Side-chain swaps in a minibinder against a bacterial DUF4065 domain-containing protein

The site on this bacterial DUF4065 domain-containing protein posed a problem of mixed chemistry. Its largely helical surface set nonpolar side chains, which favor burial, beside charged and polar groups, which are costly to cover unless given new partners. A 67-residue minibinder had to accommodate both. All structures and effects described here were computed from predictions of the binding interface, and none was measured.

Target sequence: MTIDALDNGRYSVFEIANWFLSKESMTQKKLQKLCYYAQAWCYALNDYRLIDTVFEAWVHGPVSPALYDKFKSFGYNSIRLAGKYTVNIAEADIELLESVWETYGDHTGNALEALSHSEPPWIEARVGYAPNERCNVPISVESMKKYYLSIYLGGDS

Starting binder sequence: MSLKEKAKGKSFFKIIAKKETKDFIYEIFEYNGRYVLLIYPKSNKEEIIATLLLTEEELEIIKKILQ

Predicted structure:
Amino acid sequence: MTIDALDNGRYSVFEIANWFLSKESMTQKKLQKLCYYAQAWCYALNDYRLIDTVFEAWVHGPVSPALYDKFKSFGYNSIRLAGKYTVNIAEADIELLESVWETYGDHTGNALEALSHSEPPWIEARVGYAPNERCNVPISVESMKKYYLSIYLGGDS
Amino acid sequence: MSLKEKAKGKSFFKIIAKKETKDFIYEIFEYNGRYVLLIYPKSNKEEIIATLLLTEEELEIIKKILQ
């Protein structure tokens, strides 16, 4: 495995979540997917773990349980930060986050959920589960790297 | 090189249509050569009630109906 064997991402999921929330208020569904795509694309493009969390293959797409617990009190409503939170994110990692935002940020959480359902990392983690069945299988790092790198490289061919 | 630069020459994740009726929202998007229709209520936008994969023929039919 070419990724660091330690379960340490560079940032907490709350630091990355706060960065996205600084762009606009959004539902937890949308926030979860944006954080997932940041993690997945970082693995694919930069070959390191951006976020110190695990995304599980829940019914409604990839979800960080830690992030879910933090914001579950909002239910389906948009999350509003009480104040401004400054996060010390390295410039190269900000470039990745901005690219994720530009690619996915104009889409609804429902569109991002549907997208994730059509992608191998989530599908592979769901093997053996019914469509509405609760699943907490971690989404494979190797599957994320393989699939998103394939999209990146195929986009040039 | 950014995601945006790599996706420039190709449709990566494209919104095709978004229409509202009195009670529902209909979104159609294209991802990697596949078309998806989403339907969800305006009263609870987090609750998708239908997700349909569309052929190109079905897409054209649905777009005409939603006009």

In the starting model, the binder's first helix lay against target Trp41, Leu45 and Ser99. The following loop and the binder's strands covered the stretch from target His107 to Glu119, and a later loop reached target Lys29 and Tyr76. Each mutant was built on the running best, initially this design, and compared with it.

E27R was predicted to impair binding. Glu27, in the binder's second strand, had formed a hydrogen bond with target Thr108, and the arginine mutant could not be placed with confidence. Replacing an acceptor with a longer, positively charged donor may have disrupted that pairing.

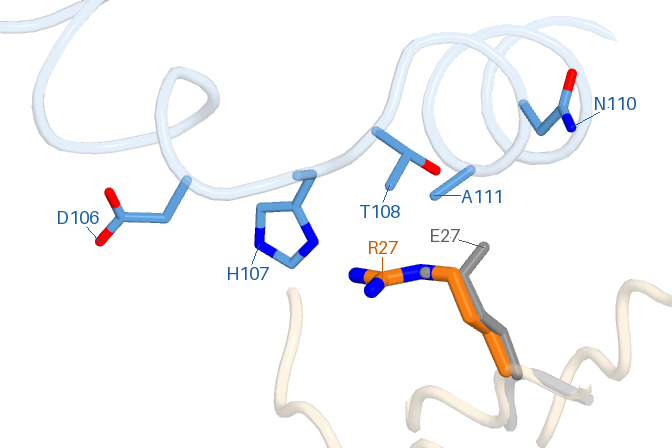
E27R laid onto the earlier pose near target His107, Thr108 and Asn110, with the old side chain gray, the new one orange and target residues blue. In every panel, a dashed line is a polar contact in that particular model; a bond that most other predictions lack is treated as absent in the text.

F13A was also predicted to impair binding. The ring of binder Phe13, in the loop after the first helix, had rested against target Tyr104, His107, Ala111, Leu112 and Leu115. No reliable pose emerged with alanine, whose methyl group was probably too small to cover this largely nonpolar patch.

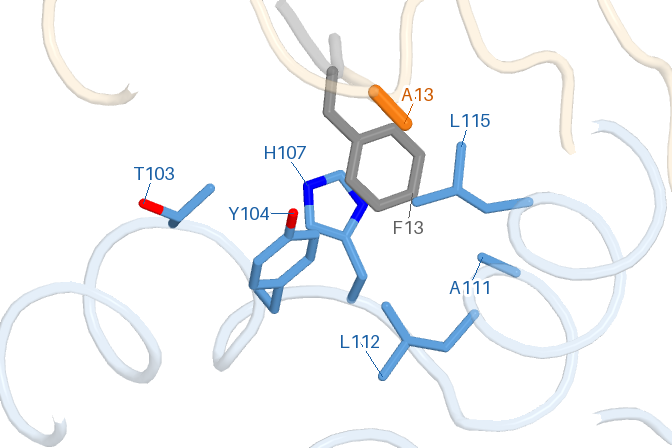
F13A superimposed on the earlier pose, with target Tyr104, His107, Ala111 and Leu115.

With Y31L/L38Q, predicted binding worsened. Binder Tyr31, in the second strand, had touched target Leu115 and hydrogen-bonded to Glu119 and Tyr147, while binder Leu38, in the third, had lain on target Asn110, Ala111 and Ala114. The mutant's placement was uncertain. Either the missing hydroxyl or a polar amide over the alanines could have been responsible.

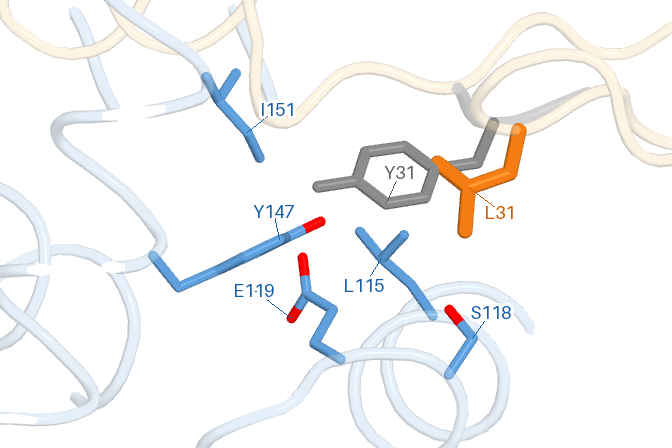
Y31L overlaid on the earlier pose beside target Leu115, Glu119 and Tyr147.

K4Y/F13I was predicted to impair binding and gave no dependable pose. Lys4 of the binder's first helix had lain against target Glu102, where tyrosine would offer no complementary charge. Isoleucine kept binder position 13 nonpolar but exchanged a flat ring for a shorter, branched group. The two effects could not be separated.

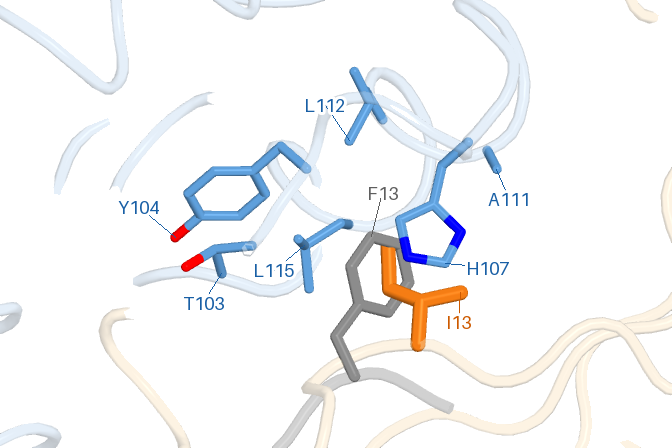
F13I among target Tyr104, His107, Ala111 and Leu115.

L3I/I48T was predicted to improve binding greatly and became the running best. In the binder's later loop, Ile48 had packed against target Asn110 and Glu113. Thr48 kept those contacts and added hydrogen bonds to target Lys29, His60 and Glu113, as suits a small hydroxyl-bearing residue among polar groups. In the first helix, Ile3 retained the contacts of Leu3 with target Trp41, Leu45 and Ser99, exchanged Val100 for Thr103, and made a backbone hydrogen bond to Ser99.

The pose also shifted, bringing binder Lys4 onto target Thr103 and binder Phe12 from target Ile151 to His107, while binder Phe13 left target Tyr104. The new polar network was a plausible source of the gain, but neither swap was tested alone.

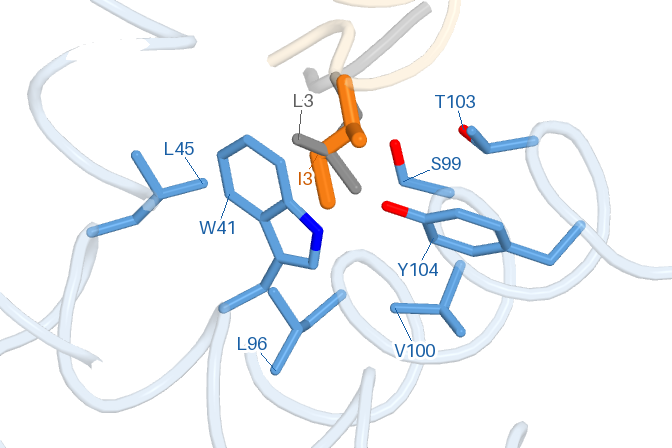
L3I beside target Trp41, Leu45, Ser99, Val100 and Thr103.

F29W left predicted binding about the same and was not carried forward. In the binder's second strand, tryptophan covered target Ala111 and Ala114 just as phenylalanine had, and binder Phe12 picked up target Leu115. The larger ring apparently fitted but found no new partner.

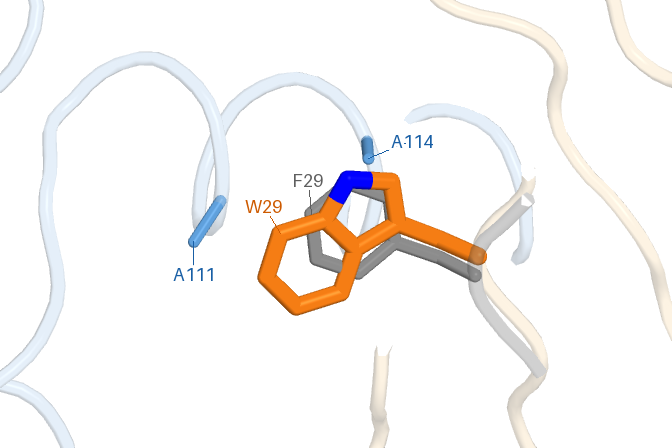
F29W over target Ala111 and Ala114.

A7M was predicted to improve binding and joined the running best. Ala7, in the binder's first helix, had only grazed target Thr103 and Ile151, whereas methionine reached Trp41, Ser99, Val100 and Thr103. Binder Ile3 gave up target Trp41, Leu45 and Thr103, and binder Phe12 gained target Leu115. The long, flexible, nonpolar side chain probably filled this region well enough to outweigh the contacts lost by Ile3.

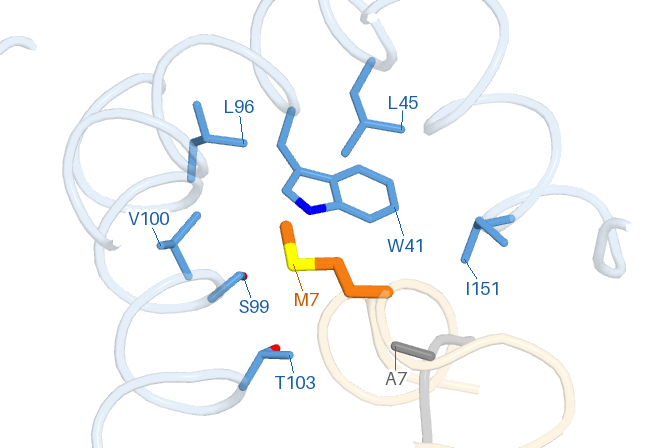
A7M with target Trp41, Ser99, Val100 and Thr103.

For F13L/E46A, the prediction was impaired binding. Binder Leu13 kept target Ala111 and Leu115 but traded His107 for Ala114. Glu46, in the binder's later loop, had hydrogen-bonded to target Thr27 and packed against Thr27, Lys29 and Tyr76. Alanine retained only the backbone bond to Lys29 and the contact with Tyr76, and it removed a negative charge near that lysine. Binder Met7 also left target Ser99 and Val100 as Ile3 regained its earlier packing.

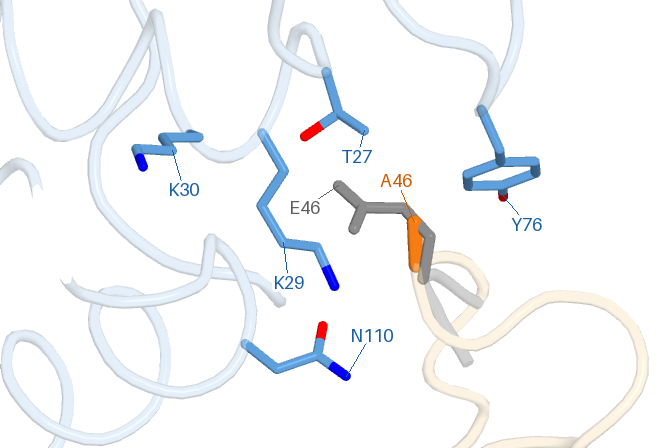
E46A near target Thr27, Lys29 and Tyr76.

Y31W/R34K was predicted to impair binding severely. In the running best, binder Tyr31 rested on target Leu115, and Arg34 of the binder's third strand lay on target Ser118 and hydrogen-bonded to its backbone. Lysine preserved the charge but lacked the reach and geometry of a guanidinium group, while tryptophan added bulk nearby. With no trustworthy pose, the cause remained open.

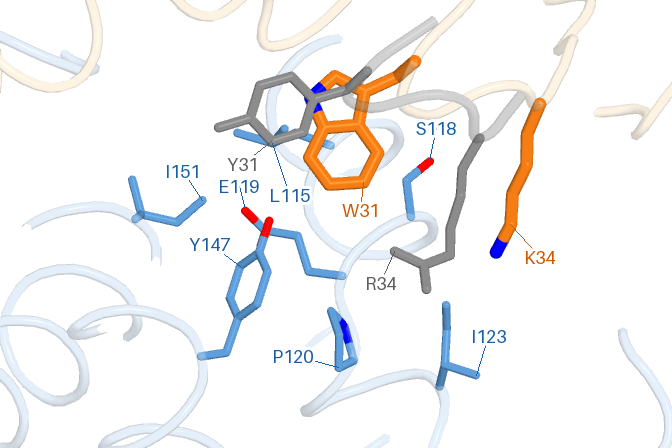
Y31W/R34K with target Leu115, Ser118, Glu119 and Tyr147.

A large loss in predicted binding followed Y31W/E46A. Binder Trp31 kept target Leu115, added Ser118 and hydrogen-bonded to Tyr147, but binder Ala46 held only its backbone bond to target Lys29. Binder Met7 again left target Ser99 and Val100. The added contacts of the indole evidently did not offset the losses elsewhere.

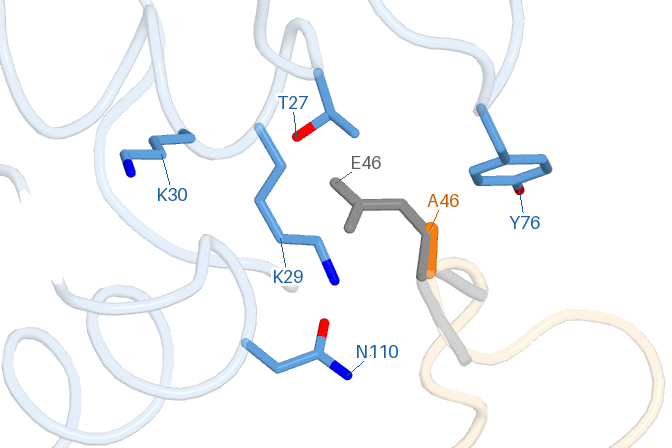
E46A beside target Thr27, Lys29, Lys30 and Tyr76.

F13L alone made no appreciable difference to predicted binding, and the running best kept Phe13. Leucine lost target His107 but still covered Ala111 and Leu115, while binder Phe29 moved from target Leu115 to Ala111. A sizeable nonpolar side chain thus seemed sufficient here, which pointed to E46A as the likelier liability in F13L/E46A.

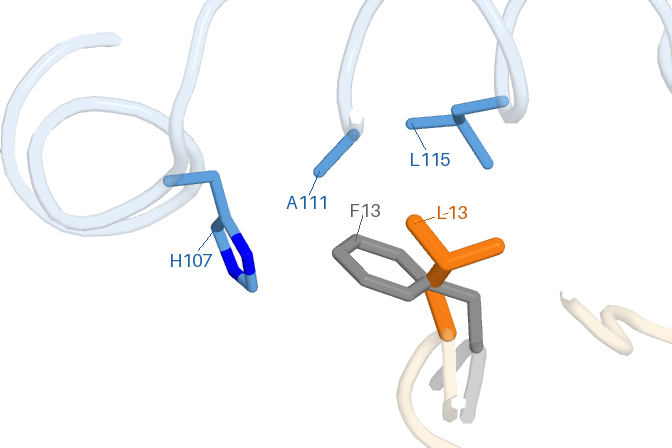
F13L against target His107, Ala111 and Leu115.

On its own, Y31W was predicted to impair binding. Like tyrosine, tryptophan touched target Leu115, so the local contacts did not explain the result. Farther away, binder Met7 lost target Trp41, Ser99 and Val100, while binder Ile3 regained target Trp41 and Leu45, suggesting that the first helix had settled differently. The loss was smaller than with Y31W/R34K or Y31W/E46A, implying that Arg34 and Glu46 each contributed.

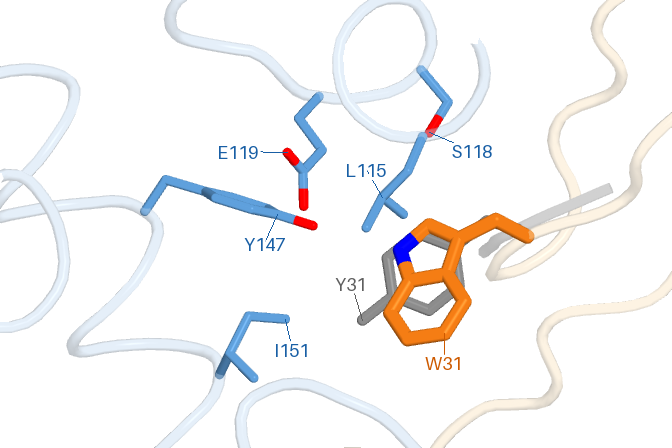
Y31W near target Leu115, Ser118 and Tyr147.

Y31W/E47R was likewise predicted to impair binding. Binder Trp31 lay on target Leu115 and Ser118 and hydrogen-bonded to Tyr147, yet binder Met7 again lost target Trp41, Ser99 and Val100. In the binder's later loop, Arg47 rested on target Tyr76 as Glu47 had. The outcome resembled that of Y31W alone, so the charge reversal had no clear effect.

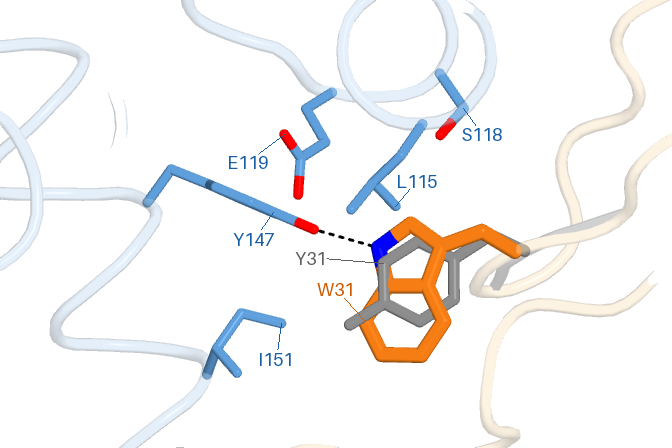
Y31W with target Leu115, Ser118, Glu119 and Tyr147.

Predicted binding declined with N32G/Y40A. Asn32, in a binder loop, had only brushed target Tyr147 and Ile151, and glycine only brushed Ser157. Binder position 40, in the third strand, had marginal contact with target Asn110 before and after. These contacts explained little. A looser loop or less support within the binder may have mattered, and binder Met7 did lose target Ser99 and Val100.

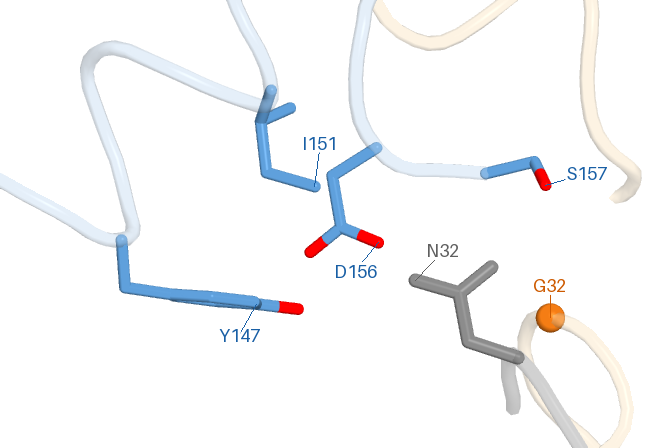
N32G near target Tyr147, Ile151 and Ser157.

Y31T was predicted to impair binding. Threonine still touched target Leu115, and binder Asn32 gained hydrogen bonds to target Ser118 and Tyr147. However, binder Phe29 slid from target Leu115 to Ala111, and binder Thr48 lost target Asn110. Since both larger and smaller replacements fared worse, tyrosine may have had the shape that best seated this part of the binder.

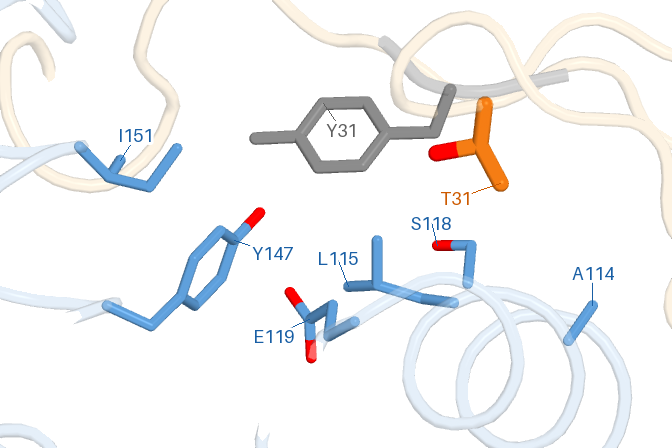
Y31T beside target Leu115, Ser118 and Tyr147.

F13R was predicted to impair binding sharply. Where binder Phe13 had covered target His107, Ala111 and Leu115, arginine made no lasting contact, and binder Met7 lost target Ser99 and Val100. A charged group was probably too costly to bury here, consistent with the tolerance for leucine and the loss with alanine.

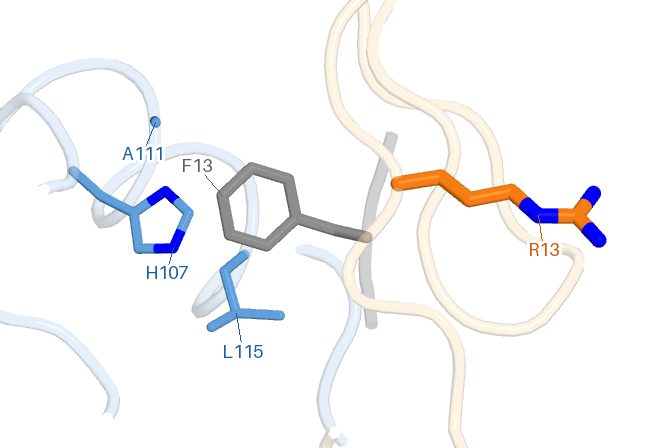
F13R near target His107, Ala111 and Leu115.

The best design overall was L3I/A7M/I48T. It had a confidently modelled interface and was predicted to bind far better than the starting design.

Final binder sequence: MSIKEKMKGKSFFKIIAKKETKDFIYEIFEYNGRYVLLIYPKSNKEETIATLLLTEEELEIIKKILQ

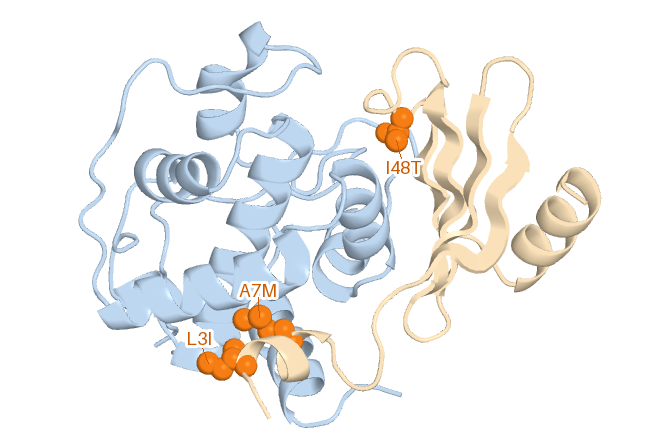
The whole final complex, with the target pale blue, the binder pale orange and the side chains that differ from the start as orange spheres.

Taken together, the predictions favored nonpolar bulk in two regions: methionine at binder position 7, against target Trp41, Val100 and Thr103, and phenylalanine or leucine at binder position 13, over target Ala111 and Leu115. Either phenylalanine or tryptophan served at binder position 29, over target Ala114, while tyrosine was preferred at binder position 31, beside target Leu115.

On the polar side, the predictions favored hydrogen-bonding partners: binder Thr48, introduced together with Ile3, for target Lys29, His60 and Glu113, and, on less direct evidence, binder Glu46 for target Thr27 and binder Arg34 for the backbone of target Ser118. They argued against alanine or arginine at binder position 13, tryptophan or threonine at 31, arginine at 27 and truncation of Glu46. Additional hydrogen bonds did not by themselves ensure better predicted binding when packing was lost elsewhere.